Substitutions in a minibinder against a Mycolicibacterium SMP-30/Gluconolactonase/LRE-like region domain-containing protein

Target sequence, possibly one domain of the protein: MRWWARSASSTPRGPSASGLAVPNGLGFLPDRSTLIVSETNGSRLLAFSTEPDGSLGSPAVFADLGAGRHPDGLCIDAEGGVWVGCYDSGEFLRVIAGGTVTHRITVDHGWAVAPALGGADGRTLYLIVDDTTHEGLMRGESAGRVLQARVDVPAAPP

Starting binder, 86 residues: SQTLEDLLAAQEQALDEAAEAAREHGPLAFLAFLTPSQRVGFSAFVEERGELGDDPTPEEVAEALQRWKRRVRRTSEEEFPEVRAQ

Co-folded model of the target and the binder:
Amino acid sequence: MRWWARSASSTPRGPSASGLAVPNGLGFLPDRSTLIVSETNGSRLLAFSTEPDGSLGSPAVFADLGAGRHPDGLCIDAEGGVWVGCYDSGEFLRVIAGGTVTHRITVDHGWAVAPALGGADGRTLYLIVDDTTHEGLMRGESAGRVLQARVDVPAAPP
Amino acid sequence: SQTLEDLLAAQEQALDEAAEAAREHGPLAFLAFLTPSQRVGFSAFVEERGELGDDPTPEEVAEALQRWKRRVRRTSEEEFPEVRAQ
């Protein structure tokens, strides 16, 4: 059994395909003058000021998530909240400027790999969870879920 | 100072290392070089494109990773036009 065939069958084709597109872990705040980046191995979200020519200023720490959290996929809502998957802690966090975690959604098992906002009103938060173990992955096994939650702040406009 | 291009190039370097791992250590070795969300994205690309058959060779996996890297570049330029402004 091939891992990529099983993984694909467990991966949803939700309405936020652009939010699940690679690269993961990058997103502009709504003003499009600040780029948020997952610093996975540093357990932080970084903020870069941006210029229209693609130049980045010096990075600032948007949030220090703390040891044991490794941020992966993220998406940005209309108020500049950052939803991020911290895969190995099984947490999806909403983080605002200053580093405050306003919302936390935990899963009882699996890796919290990426959130995405979508639905007709942009208020459906899709939560990609990968249940595949490292050993199962090396044997070509895949298991995944897509959870949903309703949220008050919709997706940032494109 | 850094640019959006520098960030995307660093991500592409990680994909190059994943492809090399597949060539050197077998077709599944690339998984150790991807984040979980990248694994999901690559799986979706492979399925969408029909890129790999049953039991792919190391070279077939490495080449699929390189094609995915190019798709990632195109998608990034569409979502972040600032990349092309460099």
């Amino acid at each position: 059994m091939r891992w990529w065939a099983r993984s694909a069958s467990s991966t949803p084709r939700g309405p936020s395909a652009s939010g699940l597109a690679v690269p993961n872990g990058l997103g502009f705040l709504p003003d499009r003058s600040t780029l948020i980046v997952s610093e996975t191995n540093g357990s932080r979200l970084l903020a870069f000021s941006t210029e229209p020519d693609g130049s980045l200023g010096s990075p600032a720490v948007f949030a220090d998530l703390g040891a044991g959290r490794h941020p992966d996929g993220l998406c940005i809502d209309a108020e500049g909240g950052v939803w991020v998957g911290c895969y190995d802690s099984g947490e999806f966090l909403r983080v605002i400027a200053g580093g405050t975690v306003t919302h936390r959604i935990t899963v009882d098992h699996g890796w919290a790999v990426a959130p995405a906002l979508g639905g007709a009103d942009g208020r459906t938060l899709y939560l990609i969870v990968d249940d595949t173990t490292h050993e199962g992955l090396m044997r070509g096994e895949s298991a995944g879920r897509v959870l949903q939650a309703r949220v008050d702040v919709p997706a940032a406009p494109p | 100072s850094q640019t959006l291009e520098d960030l995307l190039a660093a991500q592409e370097q990680a994909l190059d290392e994943a492809a090399e791992a597949a060539r050197e250590h077998g077709p599944l070795a690339f998984l150790a070089f991807l984040t979980p969300s990248q694994r999901v994205g690559f799986s979706a690309f492979v399925e969408e494109r029909g890129e790999l058959g049953d039991d792919p060779t190391p070279e077939e996996v490495a080449e699929a990773l390189q094609r995915w890297k190019r798709r990632v570049r195109r998608t990034s330029e569409e979502e972040f036009p600032e990349v092309r402004a460099q």

The site includes the target's N-terminal tryptophans W3 and W4, a largely nonpolar stretch around V22, P23, L26 and F28, the polar pair N24 and D72, and a short helix bearing L137. The binder meets it with four helices and their flanking loops. All structures and binding effects here are computed, and none is measured. Each variant is compared with the template, the best design up to that point, and substitutions are always in the binder.

L8P + V40A is much less likely to bind, by the model. Binder L8 only grazes target P23 and L26, as V40 does target V113, and the variant has no reliable placement on the target. Proline may disrupt helix 1 and alanine may leave a gap beside helix 3, but their effects cannot be separated.

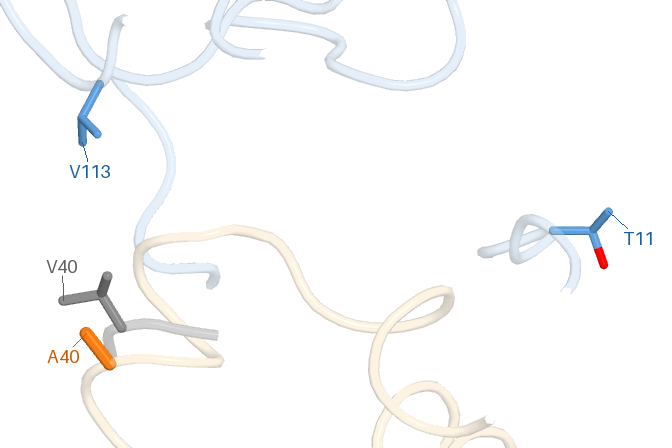
V40A near target T11 and V113, with the old side chain in gray, the new in orange and target residues in blue. Throughout, dashed lines are the polar contacts of just the one model drawn; only those that persist from model to model count as bonds in the text.

S76V is predicted to impair binding. The serine, in helix 4, makes marginal contact with target V22 and P23, and with valine the binding mode becomes uncertain. Although the neighbors are nonpolar, a β-branched side chain may fit poorly here or weaken the helix.

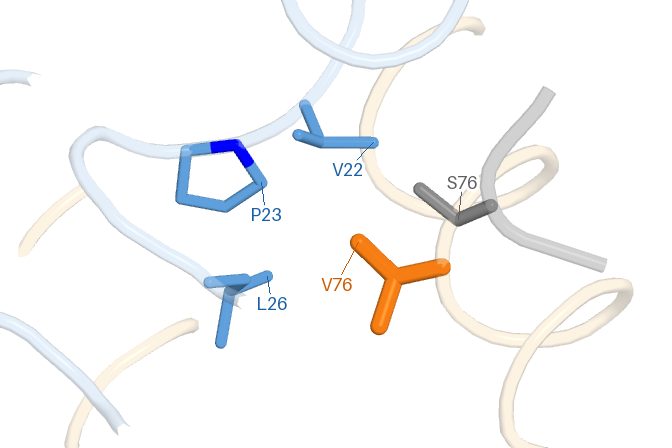
S76V near target V22, P23 and L26.

For S37A + G53Q, predicted affinity decreases sharply, and no dependable complex emerges. Binder S37, in helix 3, hydrogen-bonds to target N24 and D72, while the loop residue G53 just brushes target W4. Losing the serine hydroxyl is a plausible cause, though replacing a flexible glycine could also strain the loop.

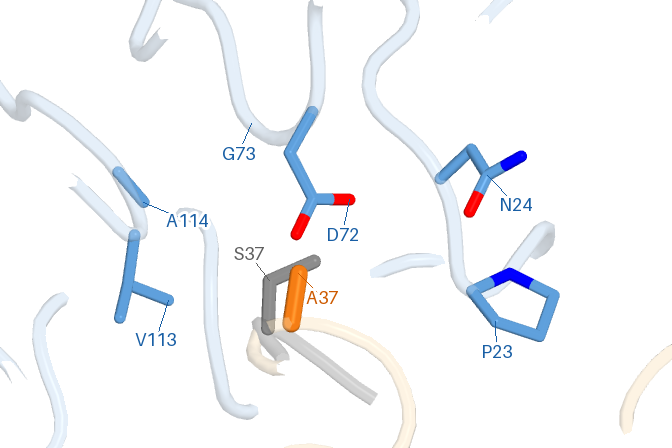
S37A with target P23, N24, D72, G73, V113 and A114.

Computed binding goes down steeply with F30D + R39K. In the template, F30 of helix 2 rests against target W3 and R39 of helix 3 against target L137; the variant cannot be placed with confidence. Aspartate puts a charge where two aromatic rings meet, and lysine keeps arginine's charge without its flat guanidinium group. Either could contribute.

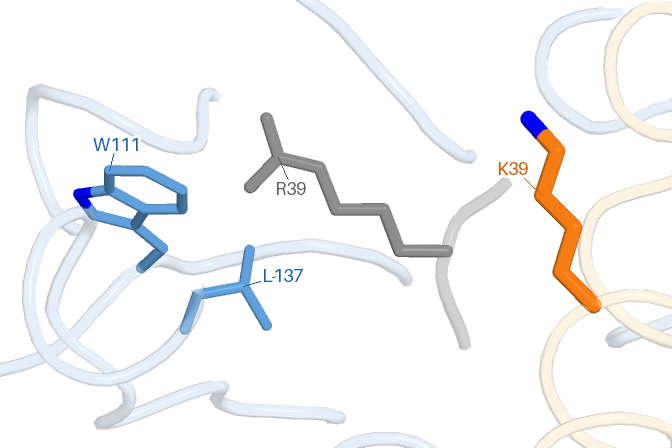
R39K laid onto the earlier design's pose, with target W111 and L137.

The predicted effect of F80Y is negative. The phenylalanine, just beyond helix 4, lies against target L26 and F28, whereas tyrosine gives no well-defined complex. This nonpolar patch probably accommodates the added hydroxyl poorly.

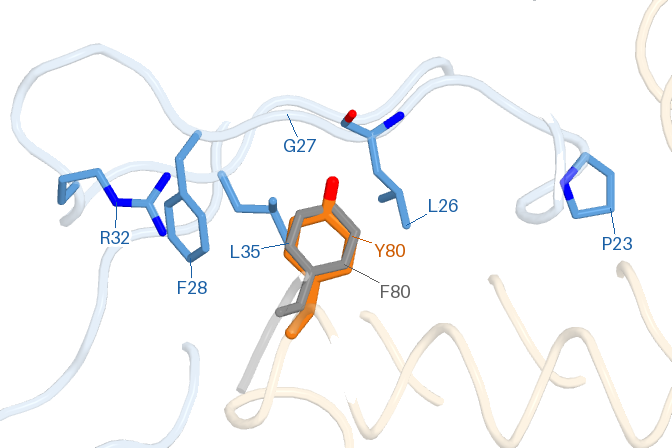
F80Y with target P23, L26, G27, F28, R32 and L35.

S43Q is predicted to improve binding. The serine in helix 3 contacts target W3 and hydrogen-bonds to target S7, while the longer glutamine bonds to target S142 instead. The binder shifts and its R39 loses contact with target L137, so the gain may reflect the new placement as much as the new bond. This variant becomes the template.

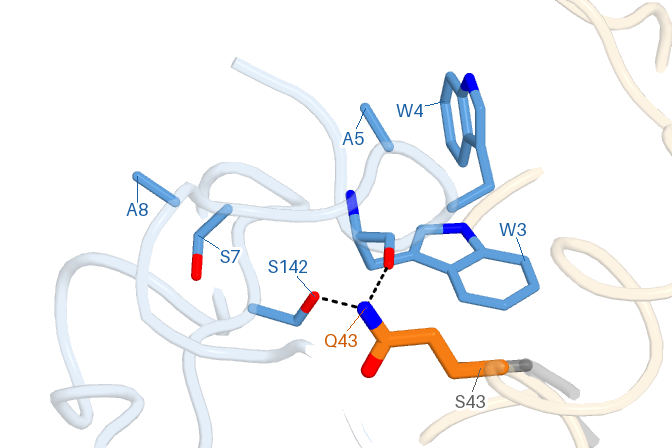
S43Q with target W3, W4, A5, S7, A8 and S142.

With L28I, predicted affinity decreases. The leucine in helix 2 now only skims target W3, W4 and M138, and isoleucine sits more firmly against W3 and M138. However, binder T35 loses its hydrogen bond to target D72, which may outweigh the closer local packing.

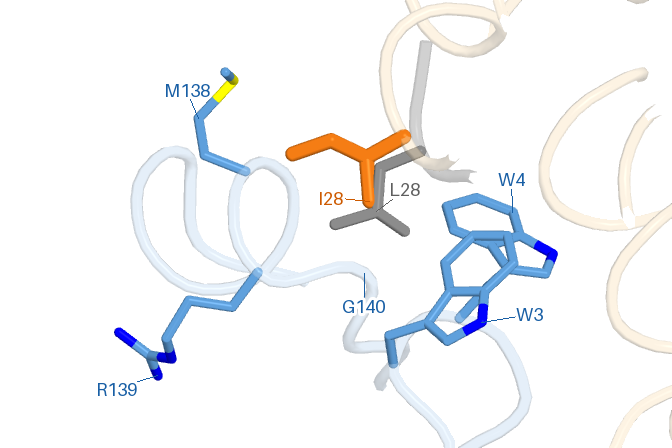
L28I with target W3, W4, M138, R139 and G140.

S76V, made on the template carrying Q43, is predicted to impair binding severely. Serine again sits lightly against target V22 and P23, and valine again leaves the complex unresolved. The same direction in both backgrounds suggests that the position suits the smaller residue, although such slight contacts do not explain the size of the loss.

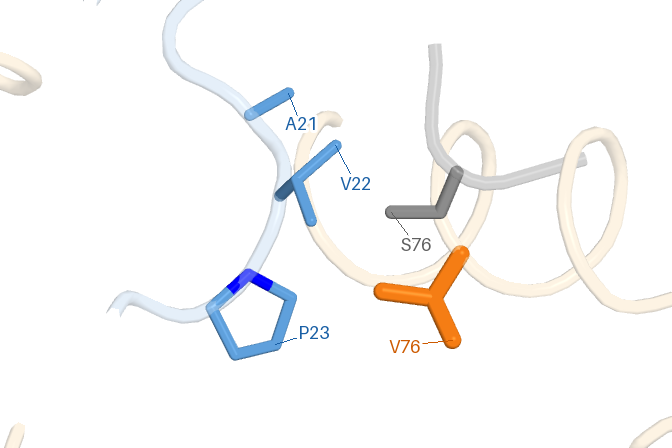
S76V near target A21, V22 and P23.

Computed binding goes up with E48D + E79R. In helix 3, E48 scarcely reaches target S18, and D48 has no persistent partner. In helix 4, E79 is only loosely near target R32, while R79 hydrogen-bonds to it through the binder's backbone. That bond needs no particular side chain, so the contacts leave the gain largely unexplained. Both substitutions are carried forward.

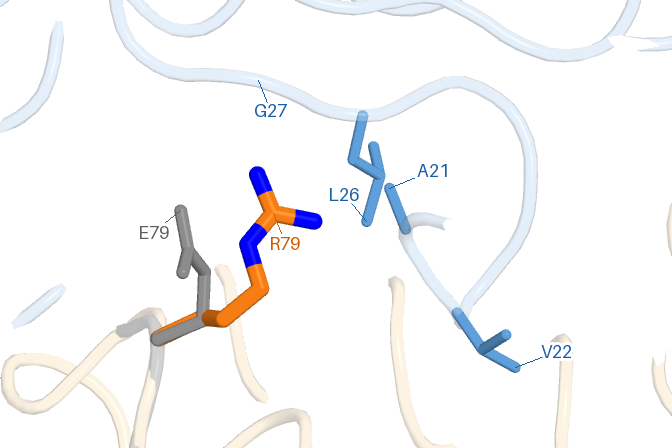
E79R with target A21, V22, L26 and G27.

F30Y + L31Q is more likely to bind, by the model. Binder F30 lies against target W3 and W4, but Y30 holds no stable contact in this variant. L31 trades its packing against target W3 and L137 for a glutamine hydrogen bond to the L137 backbone. Binder R39 also gains a salt bridge with target D130 and V40 settles against that aspartate, while binder L8 leaves target P23. The new polar links may account for the gain, though neither substitution is tested alone. Both enter the template.

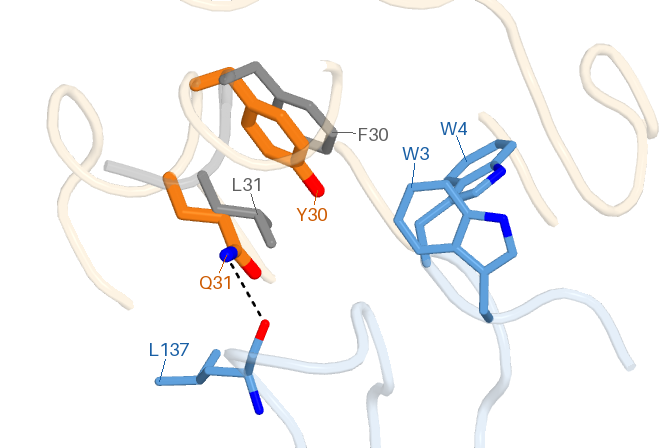
L31Q and F30Y with target W3, W4 and L137.

Predicted affinity increases with A44L. The alanine in helix 3 contacts target A17 and S18, whereas leucine spans A17 and L20, probably burying more nonpolar surface. Elsewhere, binder L8 regains target P23, Q11 hydrogen-bonds to the backbone of target N24, and Q38 comes against N24. L44 is retained in the template.

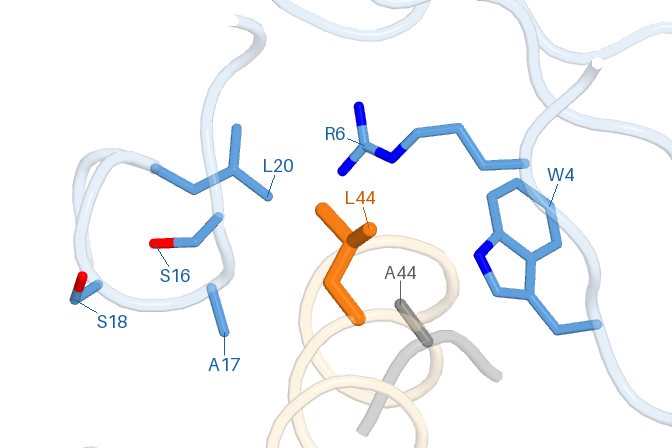
A44L with target W4, R6, S16, A17, S18 and L20.

For Q31F + F80H, the predicted effect is strongly negative, with no trustworthy binding mode. Phenylalanine at binder position 31 cannot make the glutamine's hydrogen bond to the backbone of target L137. Histidine at 80 puts a smaller, more polar ring where F80 nestles among target P23, L26, F28 and L35. The result fits that of F80Y, but both substitutions may share the responsibility.

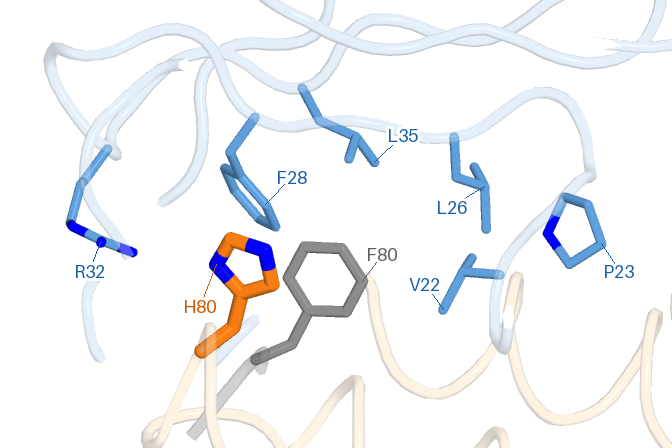
F80H with target V22, P23, L26, F28, R32 and L35.

R39D + R79N makes computed binding go down substantially. Binder R39 forms a salt bridge with target D130 and lies against L137; aspartate does neither and may be repelled by D130. N79 keeps the backbone bond to target R32 but lacks the one that R79 now makes to the V22 backbone. Binder L8, Q31 and W68 also lose interactions, and new contacts from binder V40 to target I128 and binder Q86 to target D53 evidently do not compensate.

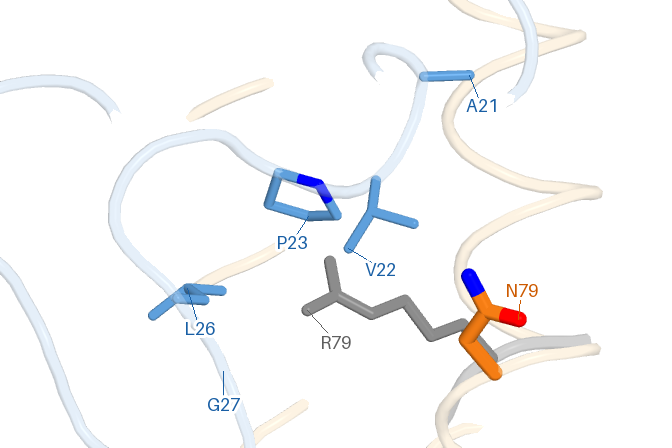
R79N with target A21, V22, P23, L26 and G27.

L44S is less likely to bind, by the model. Serine gives up the leucine's packing with target A17 and L20 for a hydrogen bond to target R6 and contact with S18. Binder S37 gains a bond to target N24, but binder Q11, V40 and D48 lose contact with target P23, W4 and S16, respectively. Together with A44L, this suggests that nonpolar bulk is worth more here than an extra hydrogen bond.

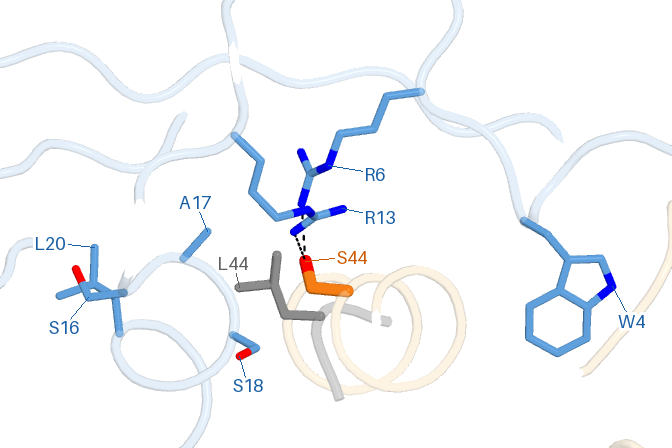
L44S with target W4, R6, R13, S16, A17, S18 and L20.

T35N is predicted to impair binding. The threonine, in the loop before helix 3, hydrogen-bonds to target D72, while asparagine only grazes N24 and D72. Binder L44 and F80 gain contacts, and L8, Y30 and Q38 lose some. Asparagine can also donate hydrogen bonds, so the position of the threonine hydroxyl probably matters more than polarity alone.

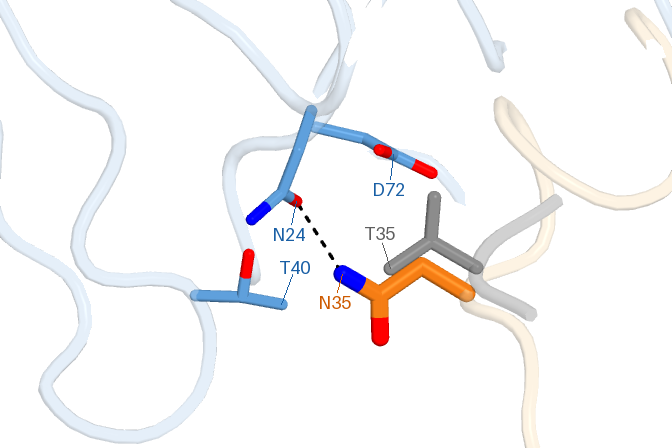
T35N with target N24, T40 and D72.

Predicted affinity decreases greatly with T3N + T35K, and the binder's position becomes uncertain. Binder T3, just before helix 1, has only glancing contact with target G54, S55 and L56, while T35 supplies the bond to target D72. Lysine complements the aspartate's charge but may be too long to replace that hydroxyl. A contribution from T3N cannot be excluded.

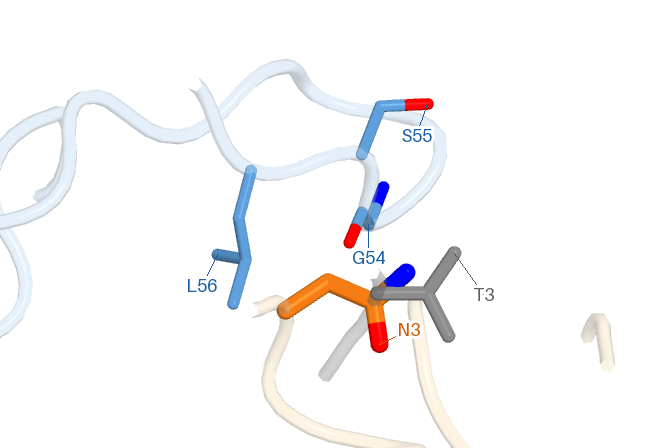
T3N laid onto the earlier design's pose, with target G54, S55 and L56.

The best design overall carries F30Y + L31Q + S43Q + A44L + E48D + E79R. By the model, it is much more likely to bind than the starting binder, and its interface is predicted with confidence. In this complex, binder Y30 contacts target W3 and D48 reaches target S16 and the A17 backbone, while Q43 no longer shows its bond to target S142.

Final binder: SQTLEDLLAAQEQALDEAAEAAREHGPLAYQAFLTPSQRVGFQLFVEDRGELGDDPTPEEVAEALQRWKRRVRRTSEERFPEVRAQ

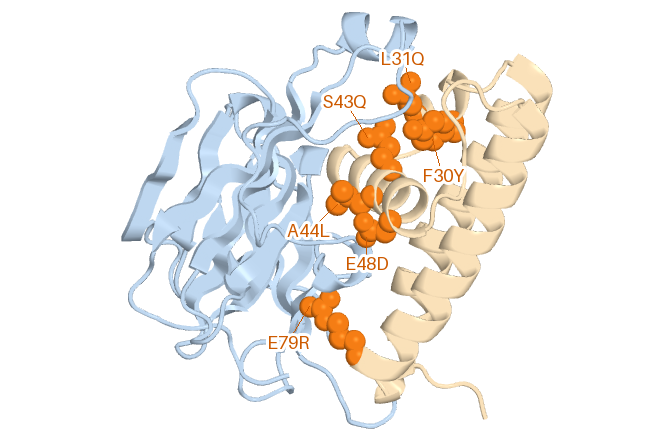
The final complex, with the target in pale blue, the binder in pale orange and side chains that differ from the start as orange spheres.

For this target, the predictions favor nonpolar anchors combined with well-placed polar groups. The clearest preferences in the binder are phenylalanine at 80 against target P23, L26, F28 and L35, leucine at 44 against target A17 and L20, and threonine at 35 bonded to target D72. They also favor glutamine at 43, leucine at 28 and a small serine at 76. Support from paired substitutions is less direct for serine at 37 beside target D72, arginine at 39 opposite target D130, glutamine at 31 and arginine at 79 bonded to the target backbone, and an aromatic residue at 30 near target W3. The predictions argue against more polar rings at 80, small side chains at 44, isoleucine at 28, valine at 76 and asparagine at 35, and more tentatively against lysine at 35, aspartate at 30 or 39, and proline within helix 1.